# Minibinder variants against a Nocardia DUF6630 protein

The target is a DUF6630 domain-containing protein from Nocardia.

Target sequence: MELVLKEIVTAAEVLLHGRPELINAVHRAAAGLPGEGFDIPASEWESLARHELNHLLTDPNPFDDGPAVAACLDWCSDPQDFRHNLLALSSHPESLSWEWFPDFVSRLREAGSTGGDVVTKLVGEVGDRCLRIGFALIELTEFKSSDDDDMYELLFIKAGAVDQLDAMLTAVGRRLLLCHGTAASALDLNDARTR

Starting minibinder sequence: GIEEIERLAKRLLASPFTNARRKKFLKKVLRAVKLIKENPERVVIEYHGGRMWVWLDGRIEYYILLDQLFQLAIEVEEKRRRAQ

Predicted complex (target, then binder):
């Protein structure tokens, strides 16, 4: 019980980096203090902290004017929306540049890529570029997959944090998927065909 | 009540003025409503601090920020009016 709470709080400190008010909300939930005059039994503090973190990652907060925590992108999002939503993330690495983006999108479209295929390849390309600069683009998913879950939930973390965070996300009810190149897989298929 | 929350969430989910991030929240609201309606003897609902707390068999199953739902309704209506 105490170890799981510590893992949820530590995951919050990584995922909500730069947002101390949001990290504090998870700390308060972990102490059973989500609001005045409402007592939560200690047996439920783990569940409360888990729910608070998941709310802060993906649910709307109309009173929060800060940068977005996670980008929620449709699987067939327009490439400009894809770029703009990732640029708006508080976790966006300063060293990640996008000057390659217009030419990359043009080449995908010239090659006949459409809809979700474009977004999938963009996720892979951004992921590869992040790894080259010591960062990772990650996707957060739920343990229970749903036919209704048709969105990417994306954010950036330091590459060195991936393994530790993946281990802690079980306590949050989430999986971490490391985003990396599907372009290498596509090249392998094309090589087989041209032989 | 629950019926009013359900109707509001469905209306907002169907609106072109609700973005993808908001739609994910609304789908969570509807999952909570479905759980409540399908398990009336196992669910306890509490309303505290602008939140709906859904307890299933004595454990917190959902924690819905109702204030966010109502504020979203205001935002979507404002966007709709500006588009006219």
């Amino acid at each position: 019980m105490e170890l799981v709470l510590k893992e949820i709080v530590t995951a919050a400190e990584v995922l909500l980096h730069g947002r101390p008010e949001l990290i504090n909300a998870v700390h308060r939930a972990a102490a059973g203090l989500p609001g005045e005059g409402f007592d939560i039994p200690a047996s439920e503090w783990e569940s409360l902290a888990r729910h608070e973190l998941n709310h802060l990652l993906t649910d709307p907060n109309p009173f929060d004017d800060g940068p977005a925590v996670a980008a929620c992108l449709d699987w067939c999002s327009d490439p400009q929306d894809f770029r703009h939503n990732l640029l708006a993330l508080s976790s966006h690495p300063e060293s990640l540049s996008w000057e390659w983006f217009p030419d990359f999108v043009s080449r995908l479209r010239e090659a006949g890529s459409t809809g979700g295929d474009v977004v999938t390849k963009l996720v892979g390309e951004v992921g590869d570029r992040c790894l080259r600069i010591g960062f990772a683009l990650i996707e957060l998913t739920e343990f229970k997959s749903s036919d209704d879950d048709d969105m990417y939930e994306l954010l950036f973390i330091k590459a060195g944090a991936v393994d530790q965070l993946d281990a802690m996300l079980t306590a949050v009810g989430r999986r971490l998927l490391l985003c990396h190149g599907t372009a290498a897989s596509a090249l392998d298929l094309n090589d087989a065909r041209t032989r | 009540g629950i019926e009013e929350i359900e109707r509001l969430a469905k209306r907002l989910l169907a609106s072109p003025f609700t973005n993808a991030r908001r739609k994910k929240f609304l789908k969570k609201v509807l999952r909570a409503v479905k759980l409540i309606k399908e398990n009336p003897e196992r669910v306890v609902i509490e309303y505290h601090g602008g939140r709906m707390w859904v307890w299933l068999d004595g454990r917190i199953e959902y924690y819905i920020l109702l204030d966010q739902l109502f504020q979203l309704a205001i935002e979507v209506e404002e966007k709709r009016r500006r588009a006219q």

Every structure and every effect on binding described here is predicted by computation, not measured.

Variant 1. R31T shortens an arginine in binder helix 2 that only grazes target E142. Computed binding is essentially unchanged, and the starting design remains the incumbent. The threonine makes no lasting target contact, and the salt bridge from binder K28 to target D59 drops out, as does the packing of binder Y63 against target E52. Position 31 seems too peripheral to contribute much.

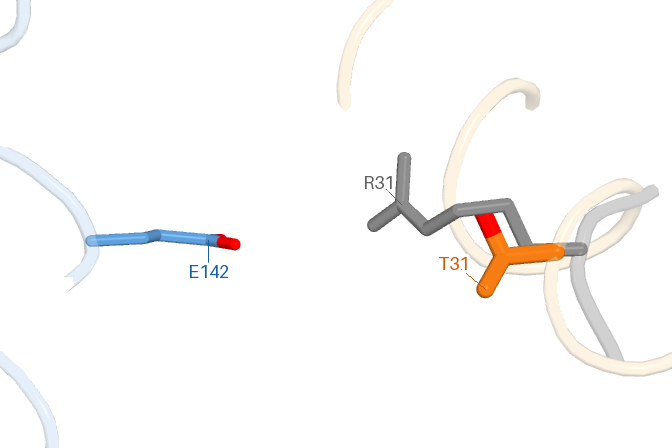
R31T beside target E142, with the old side chain in gray, the new one in orange and the target in blue. Here and below, any dashes link polar atoms that lie close in one sampled model; the text follows the consensus of the predictions, so the two can differ.

Variant 2. I60R replaces an isoleucine in binder strand 3 that rests against target I40 and makes backbone hydrogen bonds to target E44 and S47. The substitution is computed to be unfavorable. No reliable bound arrangement emerges, so there are no new contacts to read. A long, charged side chain may fit poorly where a compact hydrophobic one lies against the target.

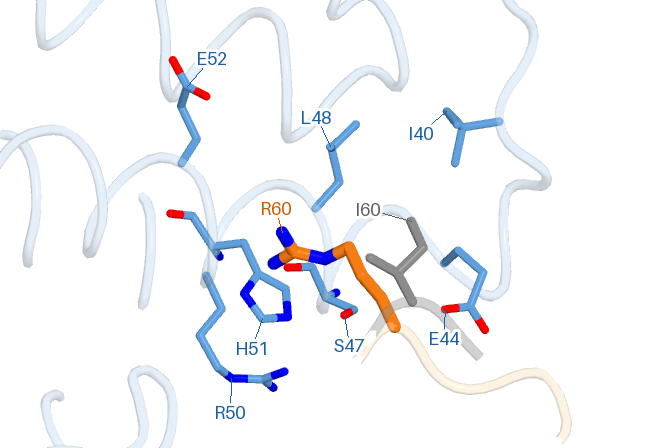
I60R overlaid on the incumbent's pose, with target I40, E44, S47, L48, R50, H51 and E52.

Variant 3. I60N puts a small polar amide in place of the same isoleucine, next to target I40. The result is a predicted loss, with the binder's placement left uncertain. Asparagine is close to isoleucine in size, which suggests that this position needs hydrophobic character as well as a suitable volume.

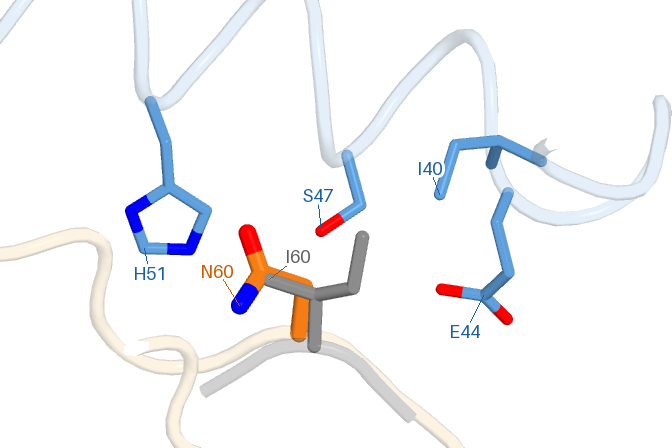
I60N with target I40, E44, S47 and H51.

Variant 4. R31P returns to the binder arginine at the edge of target E142. Predicted binding stays about level, and the substitution is not kept. Proline has no steady target partner, and the same neighboring contacts disappear as with threonine. Although proline often disturbs a helix, no binding cost shows here, which supports a minor role for this position.

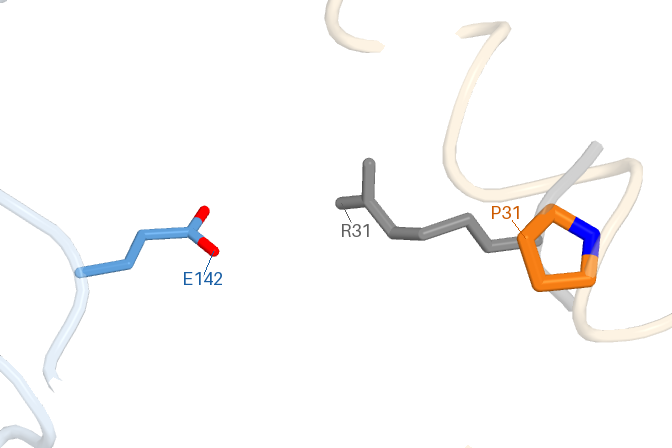
R31P near target E142.

Variant 5. R21K and E46S come together. Binder R21, in helix 2, lies against target C72, while binder E46, in strand 1, touches target F38. The pair is computed to be neutral and is not carried forward. The lysine contacts target P60 and C72, the serine loses touch with the target, and binder K28 no longer pairs with target D59. Both substitutions may be harmless, or their effects may cancel.

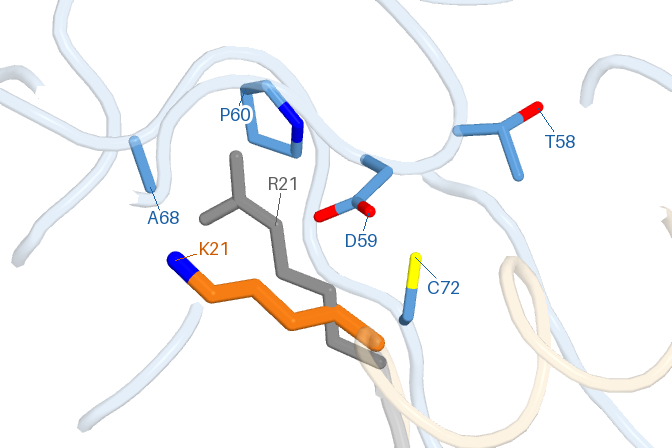
R21K among target T58, D59, P60, A68 and C72.

Variant 6. R59K exchanges an arginine in binder strand 3 that leans on target E44 and forms a salt bridge with it. Computed binding hardly moves, so the incumbent stands. Lysine preserves both interactions, although binder W53 loses contact with target I40. Either long, positive side chain appears able to serve this glutamate.

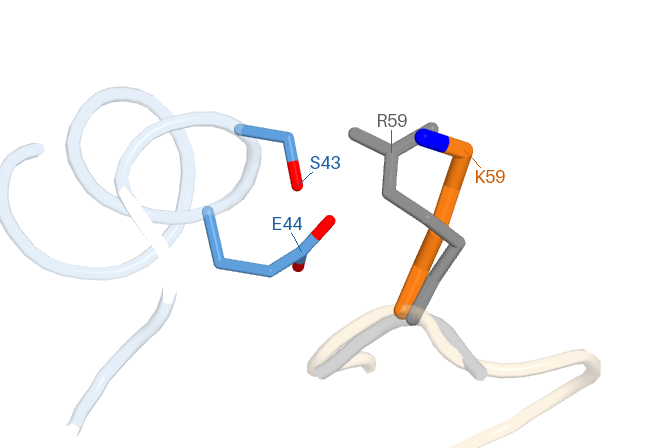
R59K with target S43 and E44.

Variant 7. I60L changes the branching of the binder side chain that meets target I40. There is no appreciable predicted gain or loss, and isoleucine stays. Leucine sits against target L48 and H51 instead, retaining the backbone hydrogen bonds to target E44 and S47 and adding one to H51. A similarly sized aliphatic residue apparently keeps the strand in place even when its packing partners change.

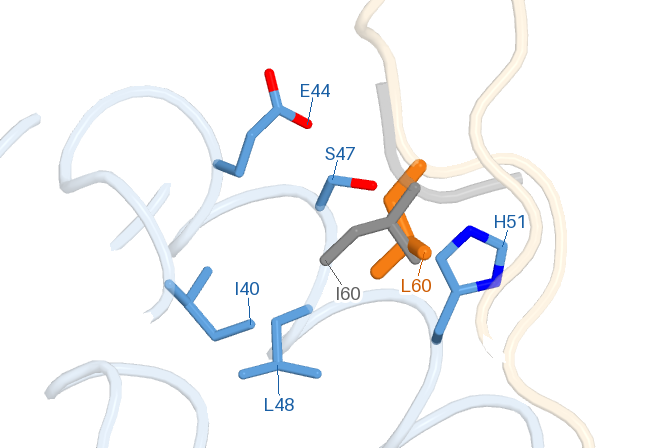
I60L with target I40, E44, S47, L48 and H51.

Variant 8. E46V and I60Y alter the binder residues that touch target F38 and I40, respectively. Computed binding goes down, and the complex cannot be modelled with confidence. The two effects cannot be separated, but a tyrosine too bulky for position 60 would fit the pattern of the other substitutions there.

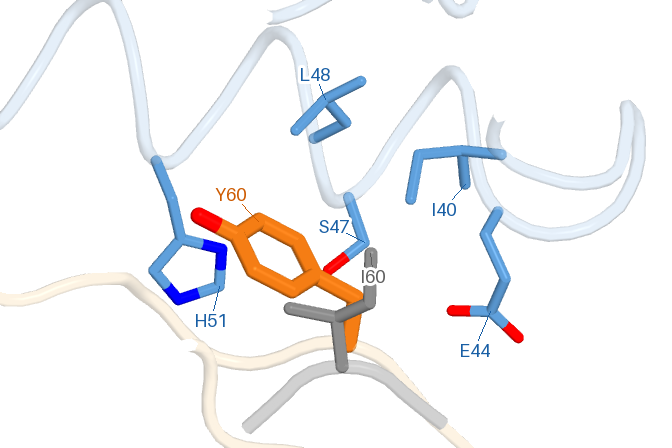
I60Y among target I40, E44, S47, L48 and H51.

Variant 9. Y63I and Q68A trim two binder side chains. Y63, in strand 3, contacts target H51 and E52 and hydrogen-bonds to the latter. Q68, in helix 3, lies against target P60 and P62 and hydrogen-bonds to the P60 backbone. The pair brings a large predicted gain and becomes the incumbent. The isoleucine retains only target H51 and the alanine only target P62. Elsewhere, binder R51 gains a salt bridge to target E52, and binder D67 settles against target F63. Smaller side chains may let the surfaces fit better and free E52 for a charged partner, but neither substitution can be credited alone.

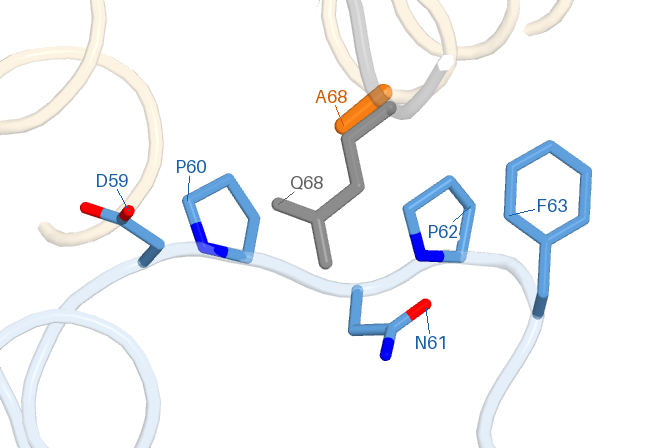
Q68A beside target D59, P60, N61, P62 and F63.

Variant 10. R21M and I63V are made on the new incumbent. Here binder R21 hydrogen-bonds to the backbone of target L57, T58 and A70 and touches target P60 and C72, while binder I63 contacts target H51. The combination is computed to be strongly unfavorable. Methionine lies against target T58, P60 and C72 without the hydrogen bonds, and valine still reaches H51. Losing the arginine's hold on backbone carbonyls is a plausible cause, though the smaller residue at 63 may share responsibility.

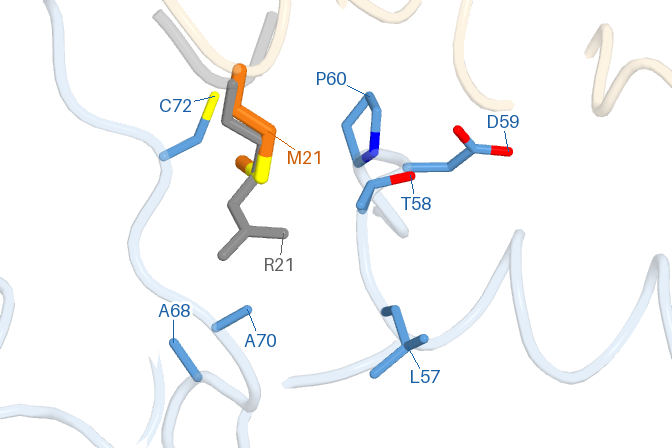
R21M with target L57, T58, D59, P60, A68, A70 and C72.

Variant 11. Q71R lengthens and charges a residue in binder helix 3 that rests on target P62 and F63. A predicted loss follows. Arginine keeps both contacts, but binder D67 comes away from target F63. The larger side chain may disturb the fit of the helix against this nonpolar part of the target loop.

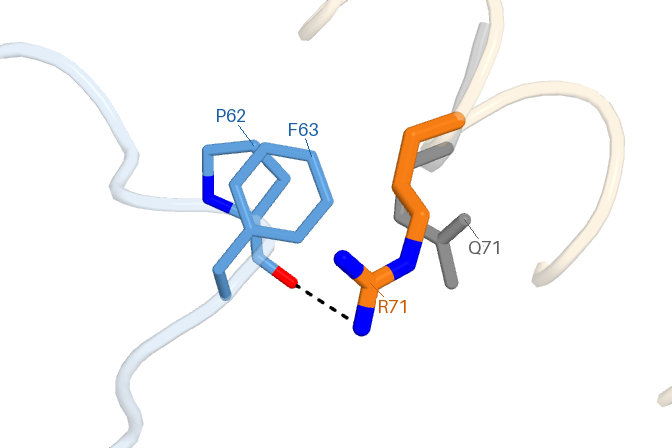
Q71R next to target P62 and F63.

Variant 12. F25D replaces a phenylalanine in binder helix 2 whose ring covers target D59 and P60. Computed binding goes down sharply. The aspartate gives up that packing and places a negative charge near target D59. Binder R21 also loses its contact with target P60 and its hydrogen bonds to target T58 and A70. Repulsion and lost packing probably unsettle this whole patch, outweighing new hydrogen bonds from binder K28 and I63 to target H55.

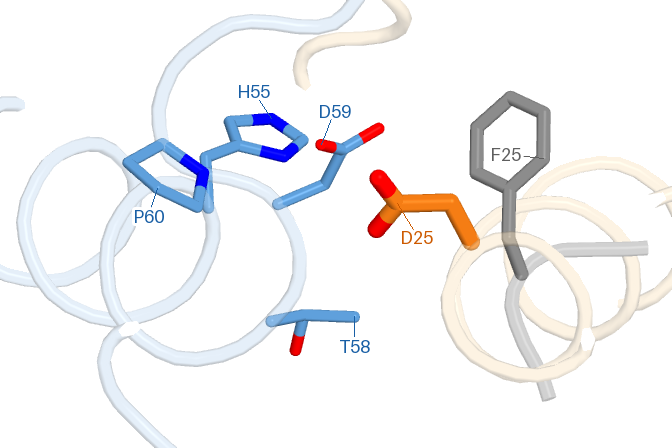
F25D with target H55, T58, D59 and P60.

Variant 13. L72V shortens a leucine in binder helix 3 that only brushes target P60. The substitution is computed to be favorable and joins Y63I and Q68A in the incumbent. Valine makes a firmer contact with P60 despite being smaller. Its compact shape may allow the helix to sit more snugly against the proline ring.

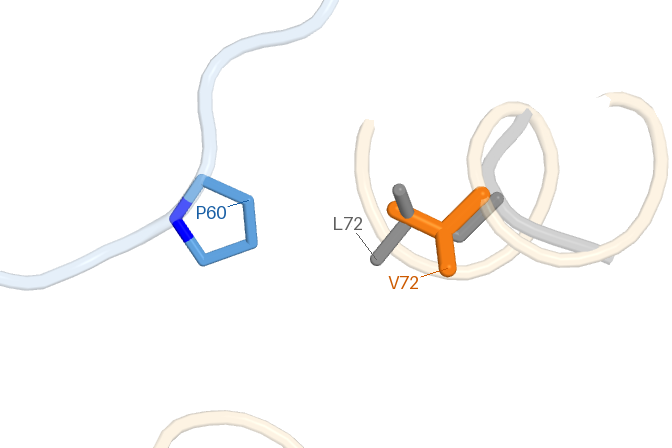
L72V beside target P60.

Variant 14. W55N removes a tryptophan in binder strand 2 that, in the incumbent, lies against target I40. The predicted loss is large, and no dependable binding mode remains. A small amide probably cannot replace the broad nonpolar surface of the indole, which may also help support the binder's own sheet.

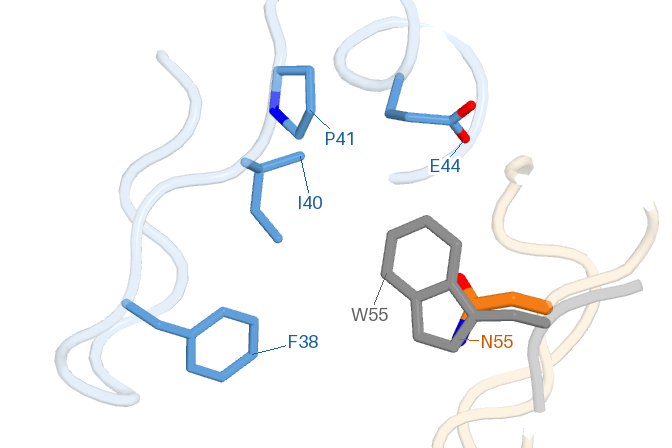
W55N with target F38, I40, P41 and E44.

Variant 15. R59A and Q71F change the binder arginine that pairs with target E44 and the binder glutamine that contacts target P62 and F63. Together they lower computed binding. Alanine loses the salt bridge and scarcely reaches E44, phenylalanine touches only P62, and binder R21 slips off target P60. The missing charge pair, an awkward fit of the ring, or both could account for the result.

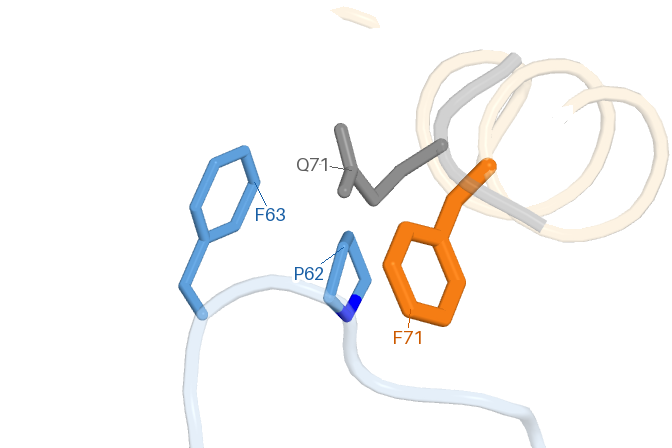
Q71F near target P62 and F63.

Variant 16. I60R is applied again, now to an incumbent in which binder I60 shows only a backbone hydrogen bond to target E44. The substitution is computed to be highly unfavorable, and the binder has no well-defined position on the target. The isoleucine's sparse contacts do not explain so large an effect. Arginine may simply be hard to accommodate where the strand approaches the target helix.

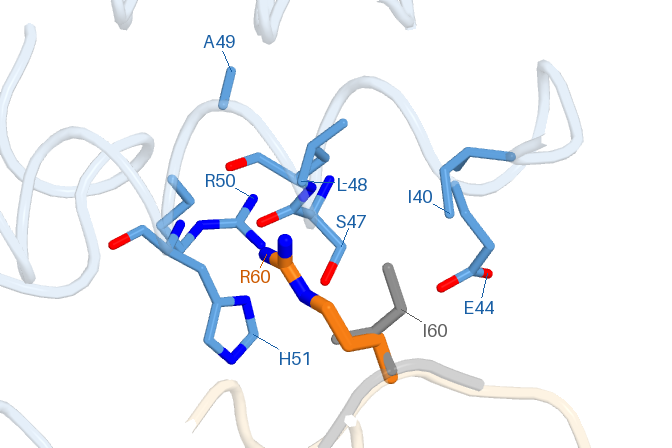
I60R superimposed on the incumbent's pose, with target I40, E44, S47, L48, A49, R50 and H51.

The best design overall is variant 13, which carries Y63I, Q68A and L72V. Its predicted binding is far better than that of the starting design, and its interface is modelled with confidence.

Final sequence: GIEEIERLAKRLLASPFTNARRKKFLKKVLRAVKLIKENPERVVIEYHGGRMWVWLDGRIEYIILLDALFQVAIEVEEKRRRAQ

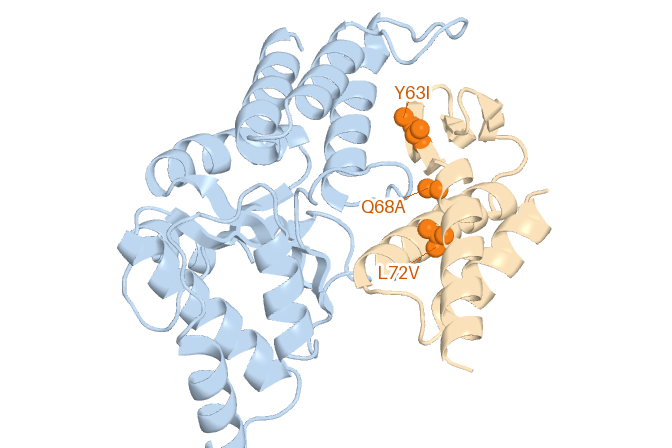
The whole final complex, with the target in pale blue, the binder in pale orange and the side chains changed by Y63I, Q68A and L72V as orange spheres.

Against this target, the predictions favor a binder that fits closely around the loop from target D59 to F63. In binder helix 2, that means an aromatic residue at 25 over target D59 and P60, and a long, positive hydrogen-bond donor at 21, where arginine reaches the target backbone. In helix 3, they favor compact nonpolar residues against the target prolines: valine at 72 and alanine at 68, the latter tested only together with isoleucine at strand position 63. Glutamine at 71 fares better than either variant with a bulkier residue there.

Along the binder's sheet, the predictions favor tryptophan at 55 against target I40, isoleucine or leucine at 60, and arginine or lysine at 59 opposite target E44. Hydrophobic packing by binder W53 and salt bridges from binder K24 and R51 also feature in the final model, though no substitution tests them. Binder position 31 appears tolerant. The changes to avoid are a negative charge at 25, a small polar residue at 55, and a polar or charged residue at 60. Variants that put a bulky ring at 60 or remove the positive side chain at 21 or 59 also show predicted losses, although that evidence comes only from paired substitutions.